# Designing a minibinder against a nuclear transport factor 2 family protein

The target, a nuclear transport factor 2 family protein from Flavobacteriaceae: MKKLFLLGLIFSLILSCDNKPQQYFSESQEIEAIKTRIKAYENQDWTTYKSQFLDSAQVFHNQNTGIPYLESLKRQQDIIANFASYGFVEDKTILEMVIDKDNNKWVNYWSVWSGKLKANGKEITFPVHLTTQFLDGKILKEYGYYDTAKLTAAFIELEAEQLEQNTSLAVE

The starting binder, 65 residues long: DDDDDGNMSYQQLMIVIQIMKALKTLRQEKANVDDDDSEKIAAIEAQIAILSAMLQKLKEASQSS

Folding the sequences together gives this model.
Amino acid sequence: MKKLFLLGLIFSLILSCDNKPQQYFSESQEIEAIKTRIKAYENQDWTTYKSQFLDSAQVFHNQNTGIPYLESLKRQQDIIANFASYGFVEDKTILEMVIDKDNNKWVNYWSVWSGKLKANGKEITFPVHLTTQFLDGKILKEYGYYDTAKLTAAFIELEAEQLEQNTSLAVE
Amino acid sequence: DDDDDGNMSYQQLMIVIQIMKALKTLRQEKANVDDDDSEKIAAIEAQIAILSAMLQKLKEASQSS
């Protein structure tokens, strides 16, 4: 009697498993789409880059207000124009996909951005987190979180050096 | 009110980039002006000075935080 009750209790606990659909994925087509978009960004393949987005996609990098993805791309192009090389550190990269309670697909991307300035060879690094919502295999929304203080400081310093050089030449 | 939209360091970066692009354009314009067109050279140099002062103000603000 006592042994049969304990076996029944253990069996009931095993059968109480949550029957939810899988919500965490370490591999998916959407994860591969993010990898493709990142590689395109690193290679300045803007045709492939744009192909990953819905035309209506909105991007929220470091801000609450969304902008069209083409405007976000132009901001990224303006940043990288000052770099001889740039990219994401592969061994610091983590990707996962989750499906939320409303059946939306999200890819989370963690990595380290690294770039070398053209003008002085200085290397700048900072961690990056992107969370990207997909609809029908394309990007609908992307949230980005990263601190750009090192970029701002480096760019201001580059222009200060240029001004000093021009002022010194003019005085002579 | 509606001024607190996200990371201020990112918004400062966007402003700095726009100033850098404007300075590059002005320097290219100056290089193409005839050396004896002193009125146009002075107008371009005044614009460069204004933008450079804005960068200096942004530099000072970044150091105080």

The site combines two helical stretches of the target, one bearing Arg75, Asp78 and Ile79 and the other running from Ala149 to Asn166, with loops around Asn62 and Thr148. The binder's first helix makes most of the contacts, and its second helix adds a few.

Nothing here is measured: the structures are computed predictions, and each outcome comes from scoring their interfaces. Every candidate carries several swaps in the binder and is compared with the parent sequence, the best design so far.

## Candidate 1

What happens with leucine in place of Met14, valine in place of Ile19 and histidine in place of Ser62? The modelled interface scores about level with the parent sequence, and the swaps are dropped. Leu14 rests on the target's Arg75 as methionine did, and position 19 stays out of contact. His62 reaches further than serine, hydrogen bonding to the backbone of target Ala149 and touching Thr152 and Ala153, yet this brings no net gain.

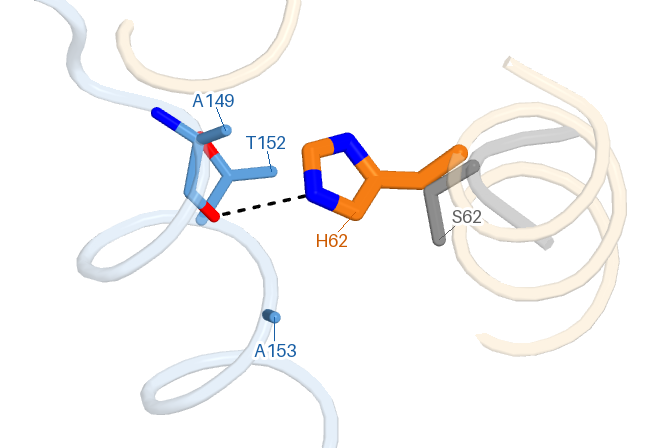
Histidine in place of Ser62 beside target Ala149, Thr152 and Ala153, with the old side chain gray, the new one orange and target residues blue. Each close-up shows one of several predicted models, with close polar atoms joined by dashes; the discussion ignores those that don't recur across predictions.

## Candidate 2

What about arginine in place of Gly6, lysine in place of Arg27 and phenylalanine in place of Lys59? The modelled interface deteriorates. Lys27 keeps the salt bridge to target Glu159 but loses arginine's contact with Gln162, and the binder's Asp5 loses backbone hydrogen bonds to the target's loop. These losses may outweigh Phe59's added contact with target Ala153.

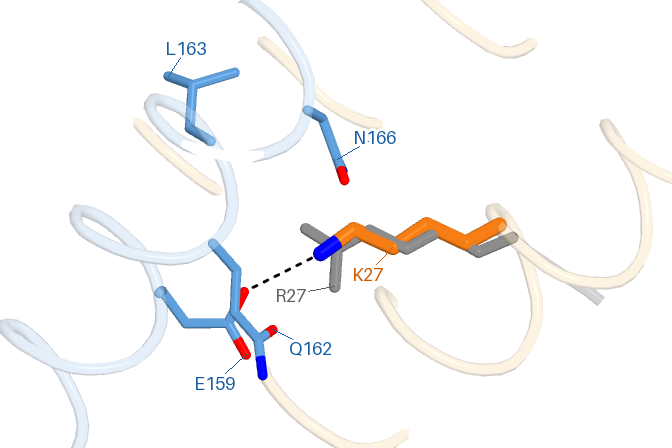
Lysine in place of Arg27, near target Glu159 and Gln162.

## Candidate 3

How does the binder fare with proline in place of Gly6, isoleucine in place of Leu13, glutamate in place of Lys21 and threonine in place of Ser52? It scores far below the parent sequence, with no reliable placement on the target. Leu13 had nestled among the target's Ile79, Thr148, Leu151 and Phe155, where isoleucine's earlier branch may fit poorly. Glu21 also puts an acid where lysine paired with target Asp78.

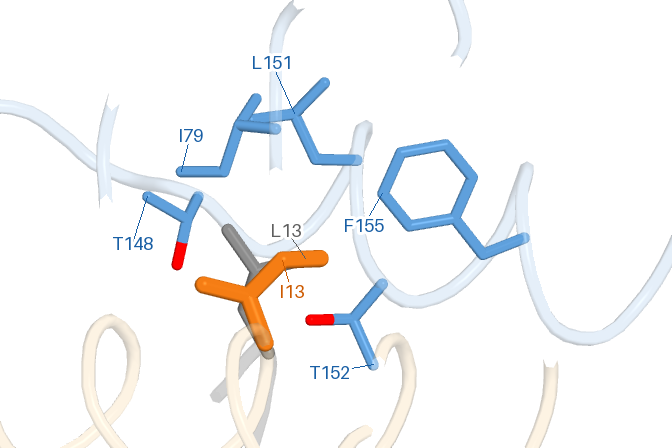
Isoleucine in place of Leu13, among target Ile79, Leu151 and Phe155.

## Candidate 4

What follows from arginine in place of Asp5, leucine in place of Ser9, leucine in place of Met14 and histidine in place of Ser62? The modelled interface improves, and this becomes the parent sequence. Leu14 and His62 repeat their contacts from candidate 1, which hints that positions 5 and 9 make the difference. The contacts do not show how: Arg5 gives up aspartate's bonds to target Asn64 and Thr65, and Leu9 retains only a backbone hydrogen bond to target Thr148.

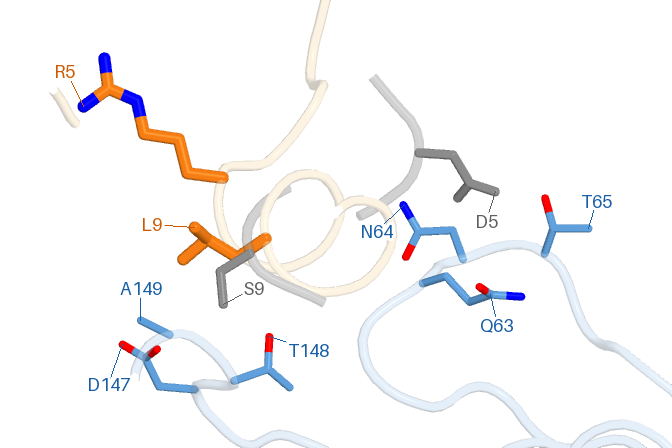
Leucine in place of Ser9 and arginine in place of Asp5, near target Asn64, Thr65, Asp147 and Thr148.

## Candidate 5

Does anything shift with alanine in place of Gly6, glutamate in place of Asn7, glutamine in place of Leu9 and leucine in place of His62? The score holds roughly steady, so the parent sequence stays. Gln9 preserves the bond to target Thr148, which needs only its backbone. Leu62 cannot make histidine's hydrogen bond and touches just target Thr152, though new contacts from the binder's Leu13 and Leu23 may compensate.

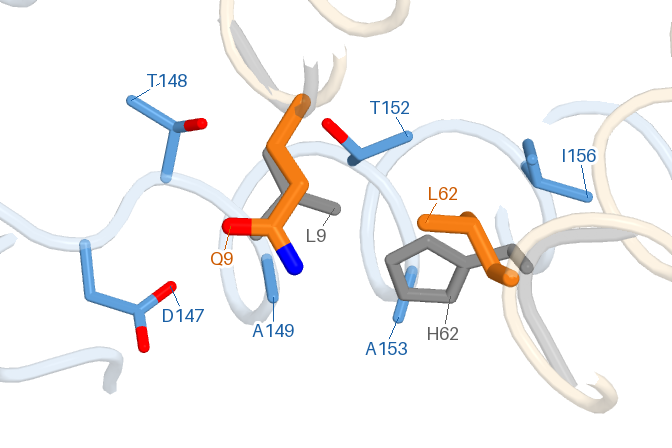
Leucine in place of His62 and glutamine in place of Leu9, near target Thr148, Ala149 and Thr152.

## Candidate 6

What of aspartate in place of Leu13, valine in place of Leu23 and proline in place of Lys59? The modelled interface deteriorates sharply, and the binder's position becomes uncertain. Asp13 would bury a charge against the target's nonpolar Leu151 and Phe155. Proline, lacking a backbone NH, could also disrupt the second helix where lysine lay against target Ile156.

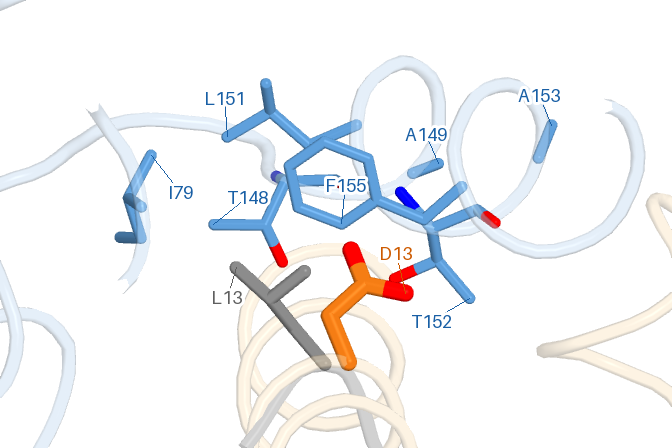
Aspartate in place of Leu13, laid onto the earlier design's pose, near target Leu151 and Phe155.

## Candidate 7

What comes of serine in place of Leu9, threonine in place of Leu13, aspartate in place of Leu14 and methionine in place of Leu23? The candidate scores far below its parent, and no dependable complex emerges. Three leucines on the first helix's contact face turn small and polar together. Thr13 is a likely culprit, being too short to cover the target's hydrophobic patch as leucine did.

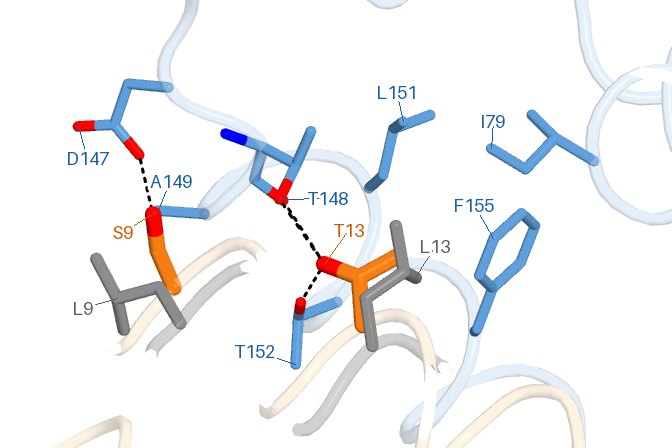
Threonine in place of Leu13 and serine in place of Leu9, near target Thr148, Leu151 and Phe155.

## Candidate 8

How about tyrosine in place of Leu9, lysine in place of Tyr10 and valine in place of Ile17? The modelled interface deteriorates greatly, leaving no trustworthy arrangement to inspect. Tyr10 had laid its ring against the target's His61 and Asn62, a flat surface that flexible lysine cannot supply. That loss may matter, but the swaps cannot be separated here.

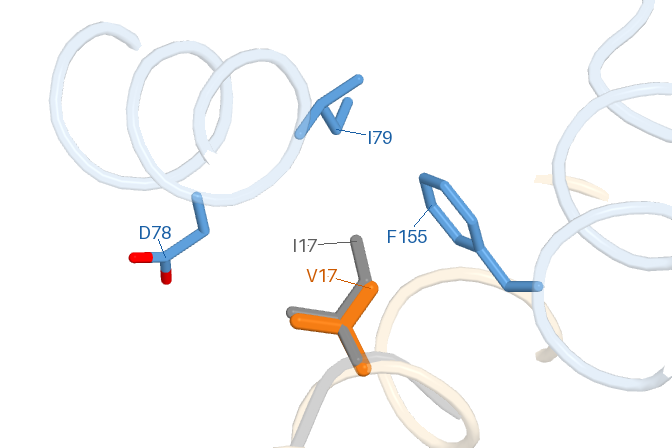
Valine in place of Ile17, laid onto the earlier design's pose, near target Asp78, Ile79 and Phe155.

## Candidate 9

What happens with asparagine in place of Gly6, valine in place of Ile17 and alanine in place of Ser52? This scores above the parent sequence and replaces it. Val17 loses touch with target Ile79 but keeps Asp78 and Phe155, so valine alone seems unlikely to explain candidate 8. Ala52 brings a methyl group against target Leu163, while Asn6 only grazes the loops. The binder's Arg5 now forms a salt bridge with target Asp147, and Leu9 meets target Ala149; the gain may be shared among these adjustments.

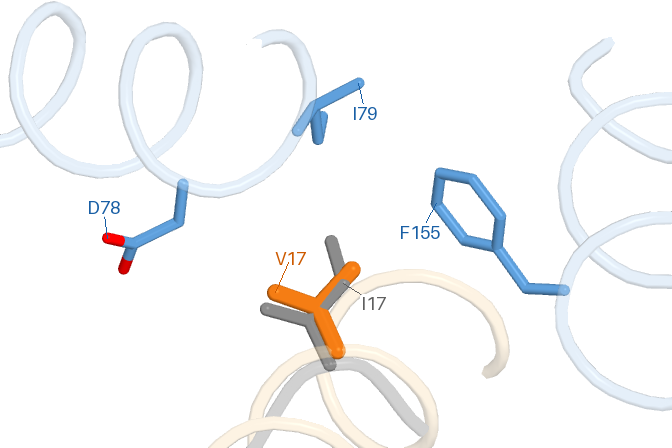
Valine in place of Ile17, beside target Asp78, Ile79 and Phe155.

## Candidate 10

What is the effect of glutamine in place of Asp3, lysine in place of Thr25 and glutamate in place of Lys57? The modelled interface is essentially unchanged, and the swaps are not kept. Gln3 settles against target Tyr145, which aspartate only brushed. Positions 25 and 57 make no lasting contact before or after, which probably explains why their charges matter little.

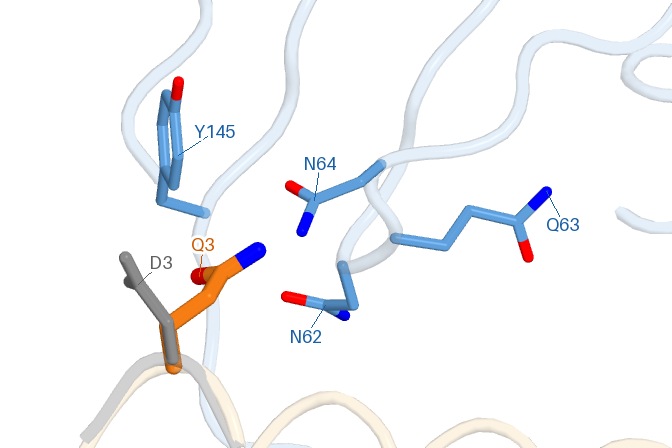
Glutamine in place of Asp3, near target Tyr145.

## Candidate 11

What about glutamate in place of Leu9, methionine in place of Leu14 and glutamate in place of Lys21? The candidate scores below its parent. Glu9 gains a hydrogen bond to target Thr152, and Met14 reaches target Ile79. However, positions 9 and 10 both lose their backbone bonds to target Thr148, and Glu21 turns a salt bridge with target Asp78 into a meeting of like charges. Those costs plausibly dominate.

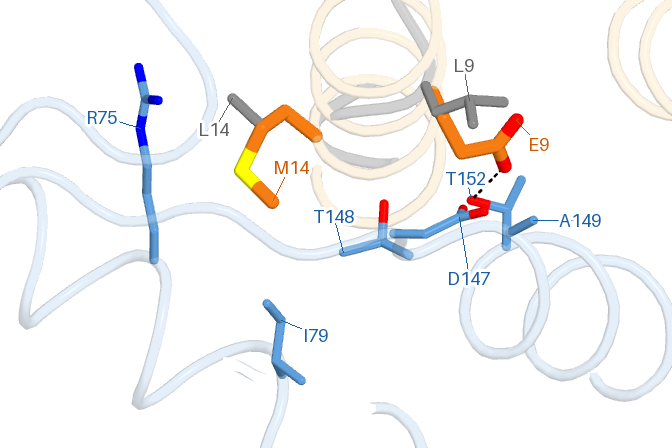
Glutamate in place of Leu9 and methionine in place of Leu14, near target Arg75, Ile79, Thr148 and Thr152.

## Candidate 12

Where do glutamate in place of Arg5, phenylalanine in place of Leu9, valine in place of Leu14 and tryptophan in place of Val17 lead? The modelled interface deteriorates severely, with no well-defined docking. Tryptophan may be too bulky where valine fitted against the target's Asp78 and Phe155. Glu5 also reverses the charge that paired with target Asp147.

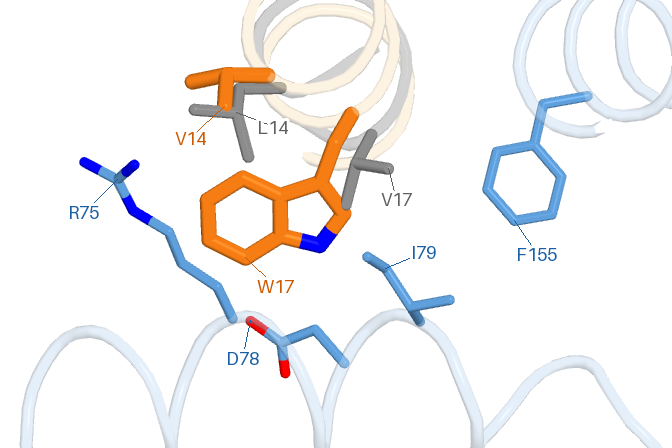
Tryptophan in place of Val17 and valine in place of Leu14, near target Arg75, Asp78 and Phe155.

## Candidate 13

What results from threonine in place of Tyr10, glutamine in place of Leu13, asparagine in place of Met20 and leucine in place of His62? The score falls far below the parent's, and the binder cannot be placed with confidence. Leu13 and Met20 both covered target Phe155, and polar amides probably make poor partners for that ring. Tyr10's aromatic contact goes too, whereas Leu62 was already tolerated in candidate 5.

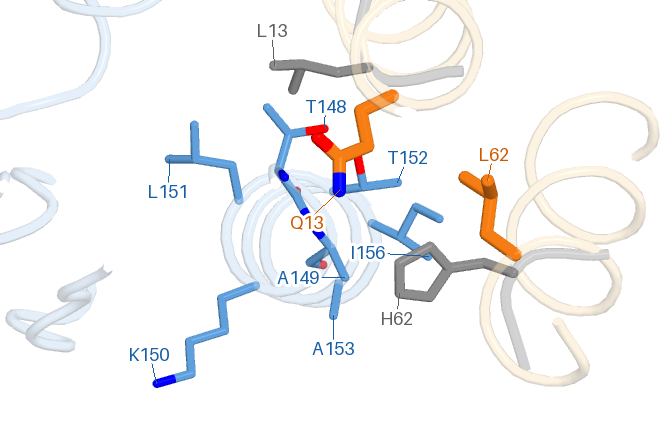
Leucine in place of His62 and glutamine in place of Leu13, laid onto the earlier design's pose, near target Ala149, Leu151 and Thr152.

## Candidate 14

What do aspartate in place of Asn6, tryptophan in place of Leu9, valine in place of Leu13 and isoleucine in place of Gln18 do? The modelled interface deteriorates by a wide margin. Trp9 and Val13 keep their predecessors' partners, although shorter valine may fill the space by target Leu151 and Phe155 less well. The binder also loses Arg5's salt bridge and Asn7's hydrogen bond to the backbone of target Asn62. The contacts only partly explain so large a fall.

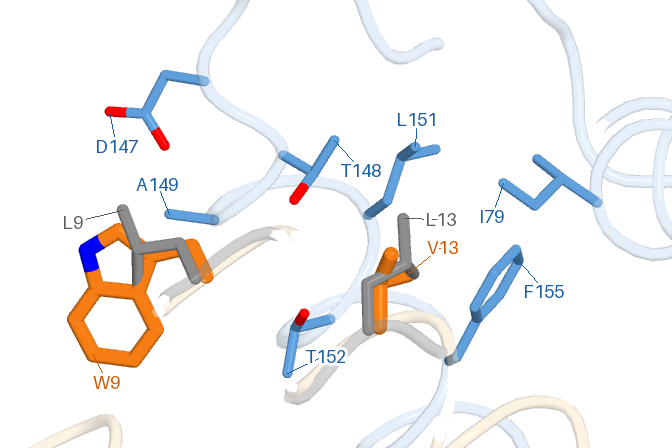
Valine in place of Leu13 and tryptophan in place of Leu9, near target Thr148, Ala149, Leu151 and Phe155.

## Candidate 15

How does the design respond to lysine in place of Arg5, alanine in place of Leu14 and asparagine in place of Arg27? It scores far below the parent sequence. Lys5 no longer pairs with target Asp147, and Ala14 falls short of target Arg75. Short, neutral Asn27 forfeits both the salt bridge to target Glu159 and the hydrogen bond to Gln162. The losses probably add up.

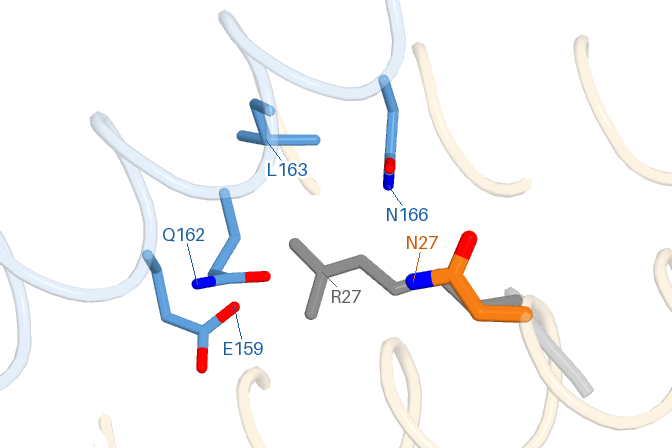
Asparagine in place of Arg27, near target Glu159, Gln162 and Asn166.

## Candidate 16

And with lysine in place of Arg5, glutamine in place of Leu9 and glutamate in place of Ala53? The modelled interface scores about the same, and the parent sequence remains. Gln9 keeps the backbone bond to target Thr148, and position 53 stays clear of the target. The salt bridge to target Asp147 vanishes without evident cost, suggesting that candidate 15 suffered mainly at positions 14 and 27.

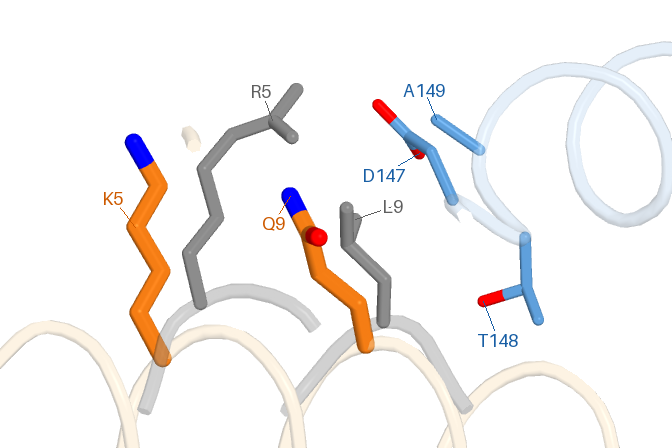
Glutamine in place of Leu9 and lysine in place of Arg5, near target Asp147, Thr148 and Ala149.

## Candidate 17

What follows from glutamate in place of Asn7, asparagine in place of Gln11, alanine in place of Arg27 and phenylalanine in place of His62? The modelled interface deteriorates. Ala27 reaches neither Glu159 nor Gln162 on the target, and positions 7 and 11 lose hydrogen bonds to target Asn62 and Gln63. Phe62 extends to target Ile156 but cannot bond to the Ala149 backbone. Its extra surface apparently does not repay the lost polar contacts.

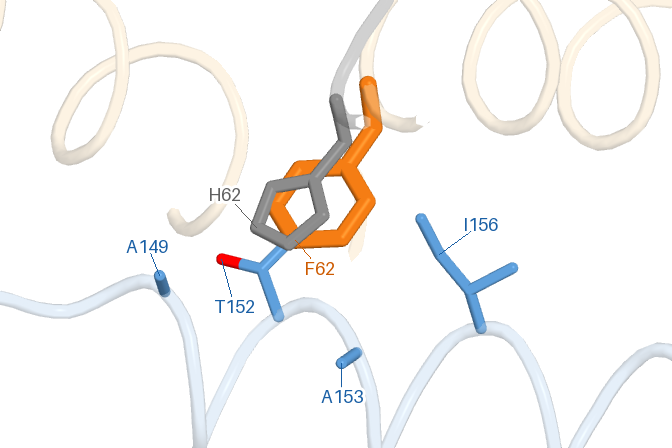
Phenylalanine in place of His62, beside target Ala149, Thr152, Ala153 and Ile156.

## Candidate 18

What of asparagine in place of Asp1, glutamine in place of Leu9, phenylalanine in place of Leu14 and phenylalanine in place of Leu23? This scores below the parent sequence. Phe14 still meets target Arg75, and Phe23 makes fuller contact with target Glu159 and Leu163. Yet the binder's Arg5, Asn7 and Tyr10 lose polar bonds to the target's loops. Since Gln9 was tolerated before, the larger rings may be nudging the helix out of position.

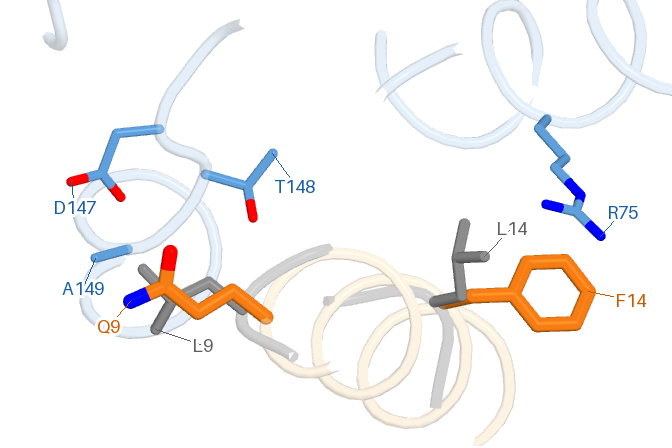
Glutamine in place of Leu9 and phenylalanine in place of Leu14, near target Arg75 and Thr148.

## Candidate 19

What happens with serine in place of Asp3, phenylalanine in place of Leu13 and arginine in place of Lys21? The modelled interface deteriorates steeply. Arg21 preserves the salt bridge to target Asp78, and position 3 had little contact to lose. Phe13 adds the target's Ile79 and Thr152 to its neighbours, but Leu9 and His62 lose contact with target Ala149 and Ala153, respectively. The ring may be wedging the surfaces apart.

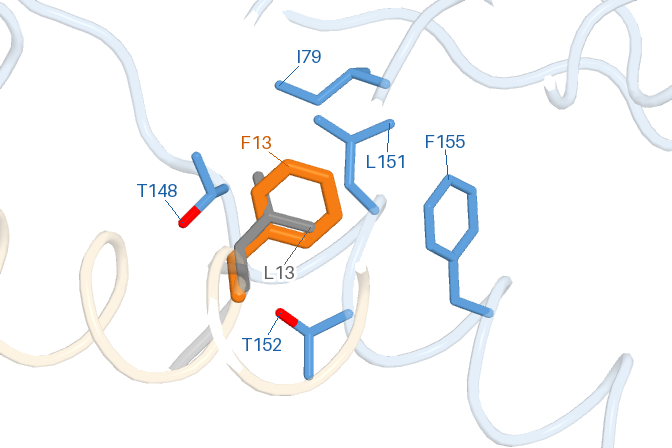
Phenylalanine in place of Leu13, among target Ile79, Thr148, Leu151, Thr152 and Phe155.

## The best design and what the target wants

Candidate 9 is the best overall, with a confidently predicted interface that scores far above the start. It carries Arg5, Leu9, Leu14 and His62 from candidate 4, plus Asn6, Val17 and Ala52.

Its sequence: DDDDRNNMLYQQLLIVVQIMKALKTLRQEKANVDDDDSEKIAAIEAQIAILAAMLQKLKEAHQSS

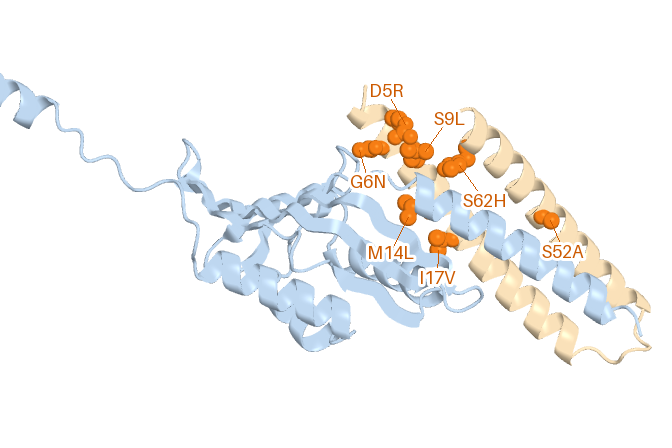
The whole final complex, target pale blue and binder pale orange, with side chains that differ from the start as orange spheres.

Above all, the predictions favor leucine at binder position 13, against the target's Thr148, Leu151 and Phe155. Every candidate replacing it scores far lower, though always with other swaps present. Around it they favor nonpolar side chains of moderate size: Leu14 on target Arg75, Val16 on target Ile156, and Val17 and Met20 on target Phe155. Tyr10 supplies a ring for target His61 and Asn62, and positions 9 and 10 make backbone bonds to target Thr148 that seem worth preserving.

At the acidic edges, the models prefer a positive charge at binder position 21 for target Asp78, and arginine at 27 for target Glu159 and Gln162. Binder positions 5, 9 and 62 appear more forgiving. The predictions argue against polar, shortened or oversized side chains at 13, an acid at 21, and great bulk in the middle of the contact face, where additional contacts need not mean a better fit.